# Nanobody design against a Streptomyces LexA family protein

The target, a LexA family protein from an unclassified Streptomyces: MGCVIRLTARRLQILETITAHVAAHGVGPSIRELGGAVGLTSSSSVAHQLTQLERGGCLVRTGRAWSTAELTATAVRRLAASR

The starting nanobody (both chains are numbered sequentially): QVQLQESGGGLVQAGGSLRLSCAASGNISSIFVMGWYRQAPGKERELVASITSGGITIYADSVKGRFTISRDNAKNTVYLQMNSLKPEDTAVYYCAATTLDIIAALYGRSNPFGYWGQGTQVTVSS

This is the structural model for those sequences.
């Protein structure tokens, strides 16, 4: 099952920011970088959202760090459709 | 299938400002990220700034606070407002664009920008 959870505006912004950061830098953003980009003021709030996206099948990590997160194929399609 | 047309380059004194424009045409509905890269003589091309269709921006550290990228979705045009210009900003500036599919396919393995403009020269005199 892939990425069937509700994608709020905040969650779409997070997915978009990850994608933008990979395009620009070759890796995903750190929690601090992501928080700054999406207006979340605490690292725990950012980590919570990332965990929910991962549990929901919208992200997978290739390592331990959130900078290794990649959108799943379904998340890519949902982000494209939200445009 | 996507064409990018740059304008706004030129010669300016240090401390001055320039505004670059890049208009996209062709099959533009698939474009997700647009941005600016620059290449000075003898150096590798580097990111300056990028912006997504949703307005998420990324800047190189060397230009933060001085340059602003913006996007007019109705005109399919991105702008780079360059303030407080320094001689080290001298370079050919290239507009670039890419799609979600290209980014997802490459995930950090190579530069995912598939469309490039011809470049516009920016020269900052001391």

All structures and effects described here came from computational prediction, and none was confirmed by experiment.

## CDR3 and its neighboring loops

The first variant combined Y107->T and F113->Y in CDR3, and predicted affinity decreased sharply. Binder Y107 had rested against target V22, E70 and L71 and hydrogen-bonded to the L71 backbone, whereas the short threonine only grazed E70. Y113 still met target A23, so the missing ring at 107 was a plausible, though unisolated, cause.

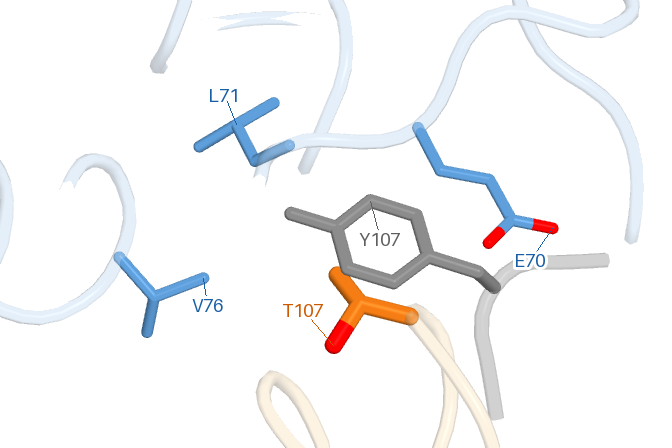
Y107->T near target E70, L71 and V76, with the old side chain in gray, the new one in orange and target residues in blue. Here and below, any dashes link polar atoms that lie close in one sampled model; the discussion ignores those that don't recur across predictions.

S30->H in CDR1 with P112->K in CDR3 was expected to reduce affinity greatly. Position 30 made no lasting contact either way. Lysine kept the proline's contact with target A23, but binder I58 lost target A24. Giving up proline's rigidity may have unsettled the loop.

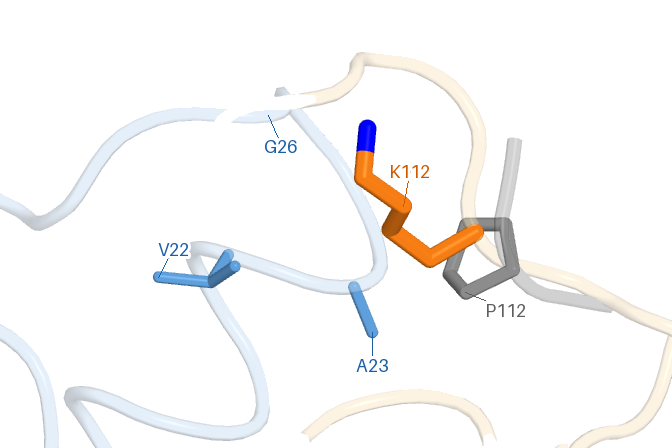
P112->K beside target V22, A23 and G26.

With G54->S in CDR2 and F113->L in CDR3, predicted affinity fell steeply. The binder's G54 backbone had hydrogen-bonded to target E16, and F113 had leaned on target A23. The variant could not be placed reliably on the target, so its contacts offered no explanation.

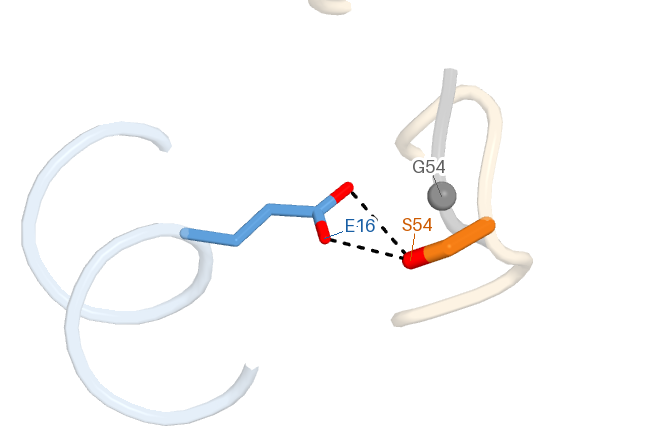
G54->S next to target E16.

Pairing Y107->F with F113->Y produced a large decrease in predicted affinity. F107 preserved the packing against target V22, E70 and L71 but lacked the hydroxyl to bond with the L71 backbone. Y113 no longer held target A23. Either loss could have mattered.

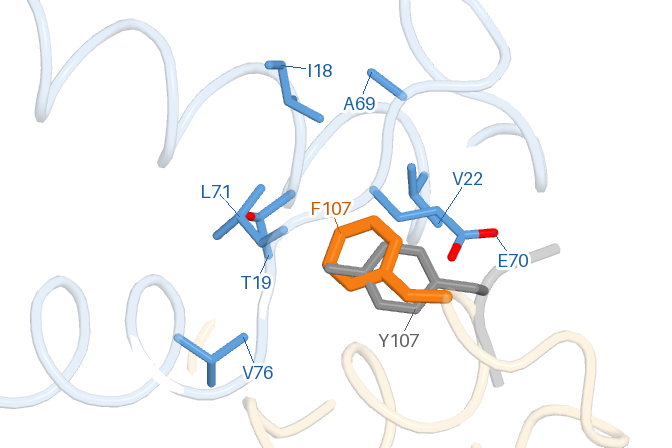
Y107->F among target V22, E70, L71 and nearby residues.

## CDR1 and the target's helices

The CDR1 edits S29->E and I31->Y were expected to reduce affinity. A backbone hydrogen bond from binder S29 to target R83 disappeared, and the glutamate formed no lasting salt bridge in its place. Position 31 stayed out of contact.

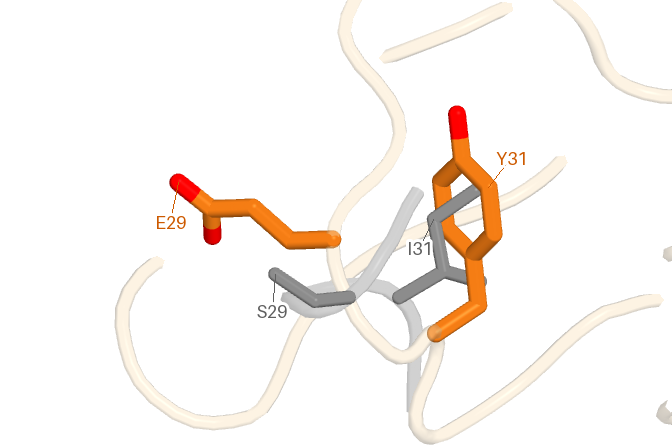
S29->E and I31->Y, with no target residue close enough to draw.

Predicted affinity dropped heavily for F32->W in CDR1 plus I103->Y in CDR3. Binder F32 had covered target E16, T19 and L79, while I103 lay against target T19 and A23. No trustworthy pose emerged, perhaps because two enlarged side chains crowded the same helix.

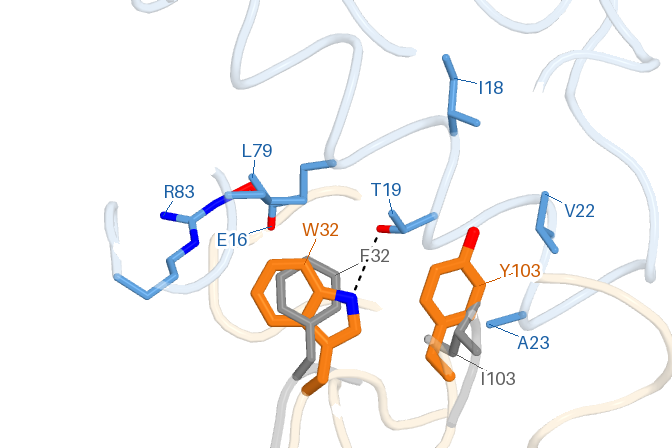
F32->W and I103->Y around target E16, T19, A23 and L79.

When F32->H was joined by L100->I in CDR3, predicted affinity decreased. Histidine hydrogen-bonded to target T19 and R83 but left L79, and I100 retained target V76 and A80 while losing T19 and L79. Neighboring contacts also shifted. The new polar bonds apparently did not make up for uncovering hydrophobic L79.

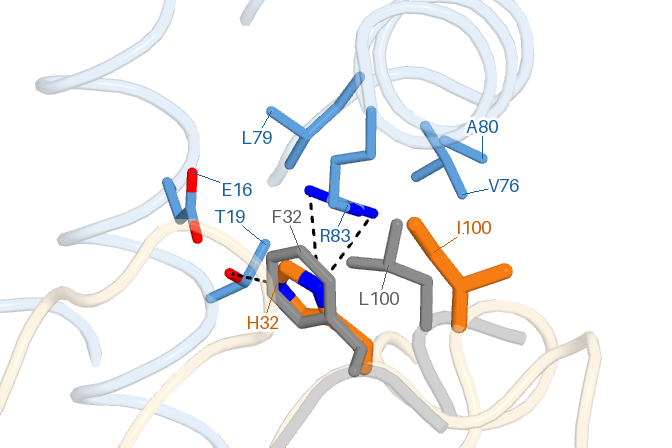
F32->H and L100->I facing target E16, T19, V76, L79, A80 and R83.

## The center and flanks of CDR3

The single CDR3 edit G114->A was expected to enhance affinity, and this variant became the incumbent. Neither residue had a steady contact, and binder F32 even lost target T19, so the contacts did not explain the gain. Alanine, being less flexible than glycine, may have steadied the base of the loop.

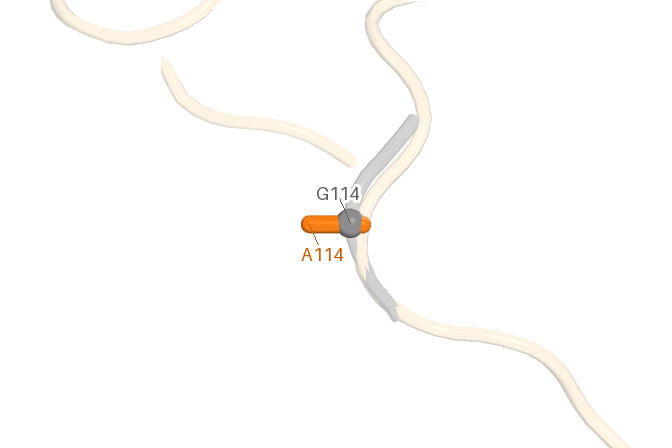
G114->A, with no target residue within drawing range.

A105->S and S110->K, both in CDR3, decreased predicted affinity substantially. Neither position engaged the target before or after. Binder F32 regained target T19 and I58 lost target H25, small shifts that left the size of the drop unexplained.

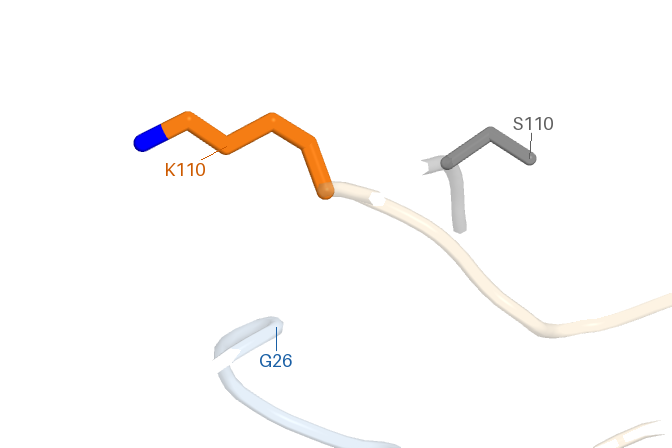
S110->K near target G26.

A variant carrying A104->R and P112->Y in CDR3 was expected to reduce affinity markedly. R104 kept alanine's contact with target V76, added A73 and hydrogen-bonded to the L71 backbone. However, Y112 only brushed target A23, binder I103 lost A23 too, and binder Y107 lost its packing on L71, suggesting a displaced loop.

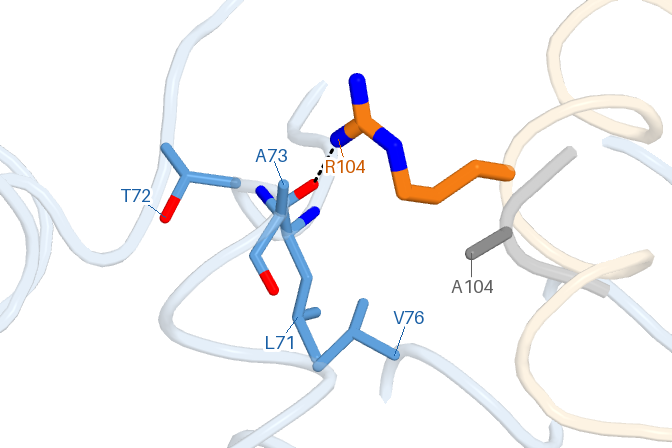
A104->R alongside target L71, T72, A73 and V76.

Predicted affinity increased with S29->T in CDR1 and Y107->W in CDR3, and both were carried forward with G114->A as the new incumbent. Position 29 had no steady contact by then, and threonine added none. Tryptophan retained target V22, E70 and L71, reached I18 and T19, and hydrogen-bonded to the backbone of A69 instead of L71. The broad indole probably filled the space between helix and strand better while still offering a donor, although it was not tested alone.

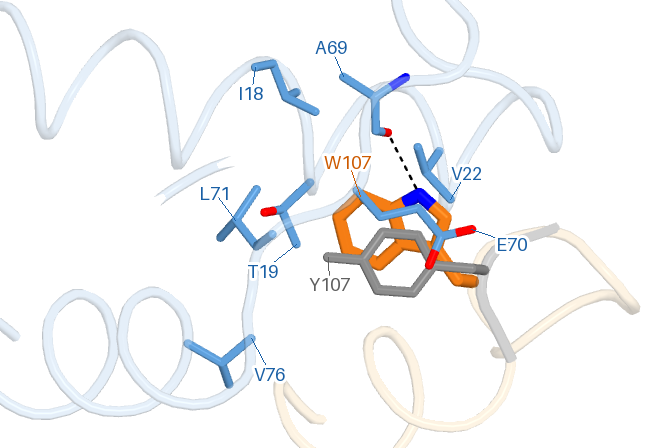
Y107->W amid target I18, T19, V22, A69, E70 and L71.

## Side chains along the target's E16 to H25 helix

On its own, F32->G was expected to reduce affinity. In the incumbent, the binder's ring lay across target E16, T19, L79 and R83. Glycine gave up all of these, and binder L100 lost target V76. The ring therefore seemed to provide useful packing across both helices.

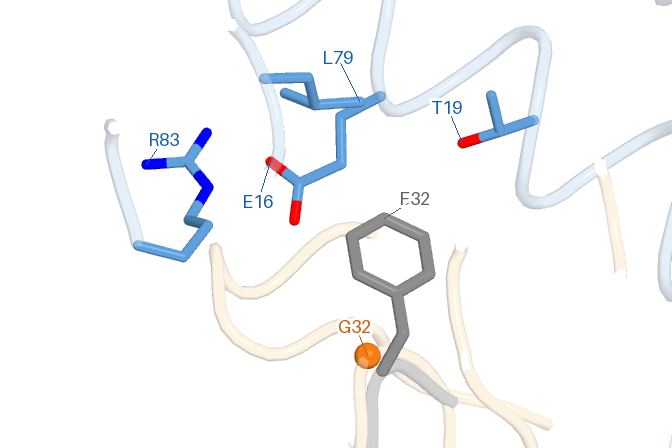
F32->G opposite target E16, T19, L79 and R83.

P112->Y, this time alone, brought a large decrease in predicted affinity. Tyrosine touched target V22 as well as A23, but binder W107 lost target I18 and its bond to A69, and L100 lost target V76. As the lysine variant had suggested, proline probably mattered for holding CDR3 in shape.

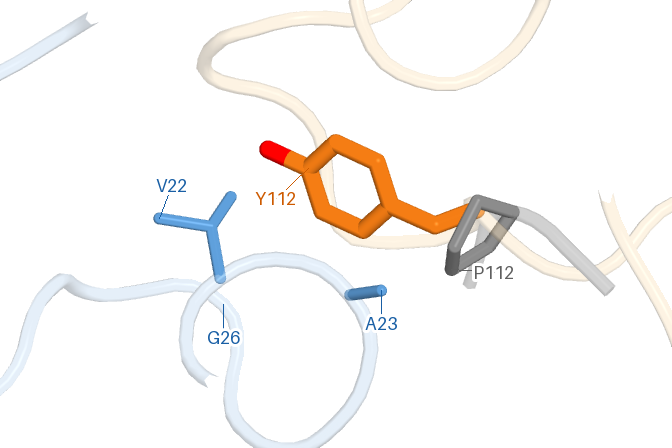
P112->Y by target V22, A23 and G26.

A104->R by itself left predicted affinity essentially unchanged, and the incumbent stayed. Arginine again bonded to the backbone of target L71 and packed against A73 and V76. The cost of ordering a long, charged side chain may have offset these gains. This pointed to P112->Y as the likely problem in their earlier pairing.

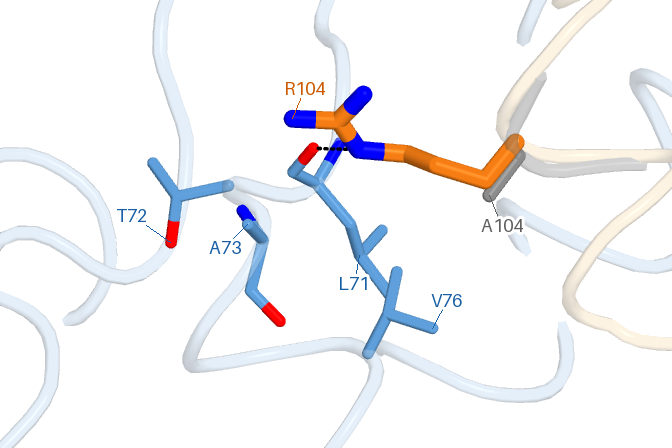
A104->R with target L71, T72, A73 and V76.

Combining G54->S with I103->V made no appreciable difference to predicted affinity, and neither edit was kept. S54 still hydrogen-bonded to target E16, V103 still met target T19 and A23, and binder F32 traded target L79 for A20. Serine's acceptability here cast suspicion on F113->L in the earlier pair, though the background had changed.

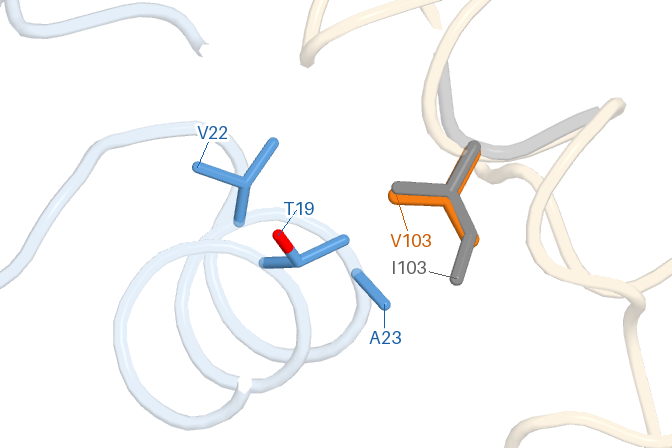
I103->V against target T19, V22 and A23.

## CDR1, CDR2 and the target's C-terminal end

F32->Y together with L100->M was expected to reduce affinity considerably. Y32 gained a hydrogen bond to target E16 but lost L79, while M100 added target T19 to V76, L79 and A80. Elsewhere, binder I103 lost target A23 and W107 lost its bond to target A69. The local gains seemed to come at the expense of CDR3's fit.

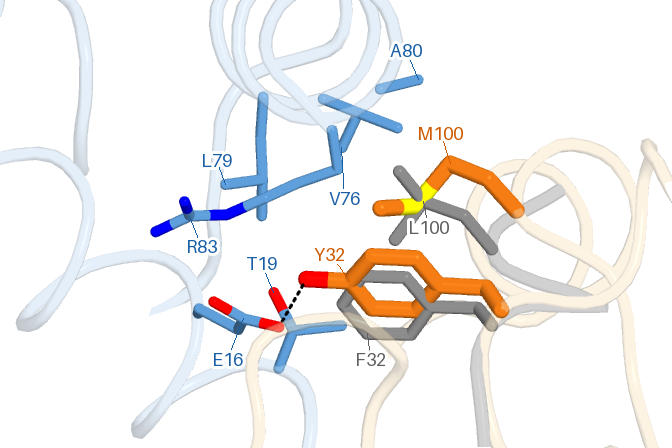
F32->Y and L100->M near target E16, T19, V76, L79, A80 and R83.

A sharp decrease in predicted affinity followed F32->L with S50->Y in CDR2. Leucine held target E16 and T19 but not L79 or R83. Y50 packed on target A20 and A24, where serine had only skimmed A24. Despite new contacts nearby, binder I56 lost target E16 and T17, and I58 lost A20, as though the tyrosine had wedged part of CDR2 away.

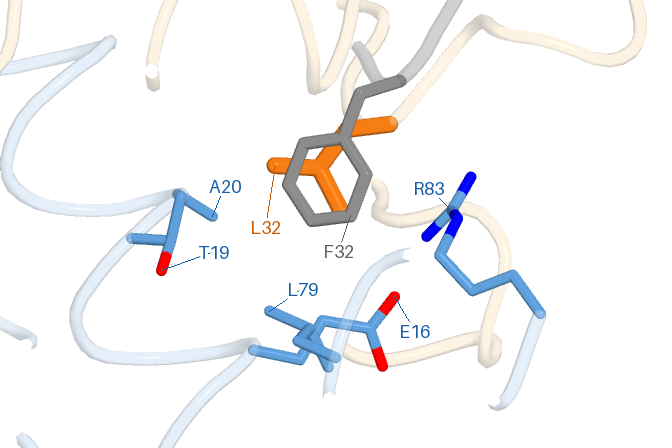
F32->L near target E16, T19, A20, L79 and R83.

For L100->S and W107->I, predicted affinity decreased greatly. Serine scarcely reached target V76 and A80 and lost L79. Isoleucine kept only target V22 and E70, and its side chain could not donate a hydrogen bond. Shrinking two hydrophobic anchors at once probably left both sites underfilled.

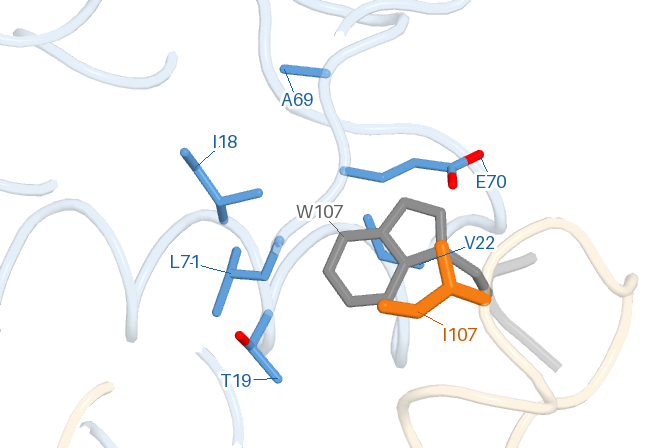
W107->I among target I18, T19, V22, A69, E70 and L71.

S53->R in CDR2 with S110->K in CDR3 was expected to enhance affinity, and the pair entered the incumbent. S53 had been only lightly touching target E16 and R83, whereas arginine hydrogen-bonded to the backbone of target A80. Carbonyls near a helix's C-terminal end suit a positively charged donor. K110 made no steady contact, so R53 was the likelier contributor, but neither edit was isolated.

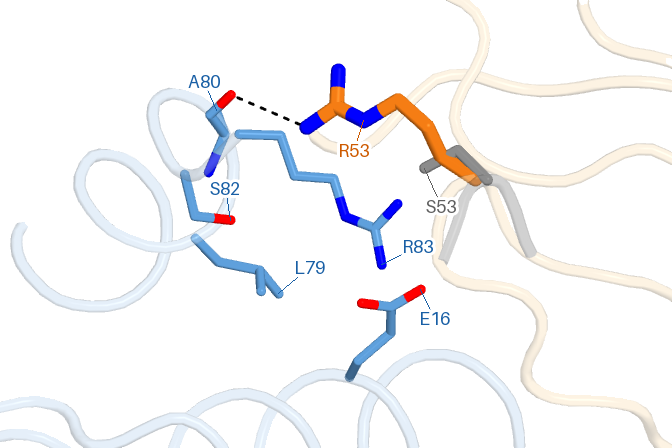
S53->R beside target E16, L79, A80, S82 and R83.

## The whole interface

That variant was the best overall, carrying S29->T, S53->R, Y107->W, S110->K and G114->A. Its predicted affinity was far above that of the start, and its interface was modelled with confidence.

Its sequence: QVQLQESGGGLVQAGGSLRLSCAASGNITSIFVMGWYRQAPGKERELVASITRGGITIYADSVKGRFTISRDNAKNTVYLQMNSLKPEDTAVYYCAATTLDIIAALWGRKNPFAYWGQGTQVTVSS

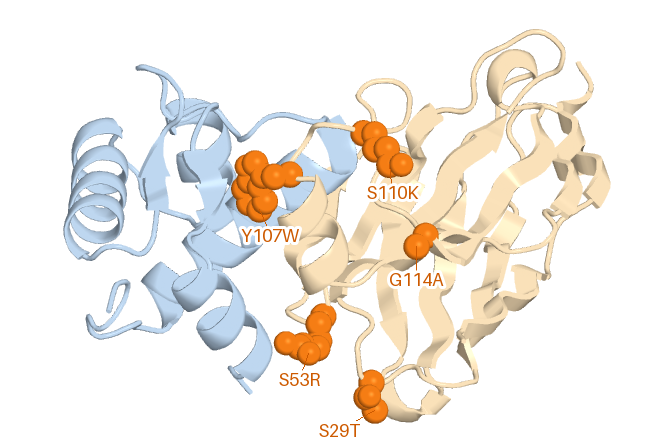
The final complex, with the target in pale blue, the binder in pale orange and side chains that differ from the start as orange spheres.

The predictions favored a large aromatic with a hydrogen-bond donor at binder position 107, best of all tryptophan, between the target's V22 helix and A69 to L71 strand. They favored phenylalanine at 32 and leucine at 100 over the hydrophobic surface around target T19, V76 and L79. Around target A23, they favored proline at 112, phenylalanine at 113 and a modest aliphatic side chain at 103.

In CDR2, the favored arrangement had T52 and a small residue at 54 bonding to target E16, with arginine at 53 reaching the A80 backbone. Binder I56, I58 and framework L47, never edited, covered the target helix from E16 to H25. Away from the contacts, alanine was preferred to glycine at 114, while position 104 accepted either alanine or arginine.

The predictions argued most directly against replacing P112 or removing the F32 ring. Paired edits also cautioned against smaller side chains at 100 and 107, bulky rings at 50 and 103, and changes at 113. Extra contacts were a poor guide on their own, especially when they displaced existing packing.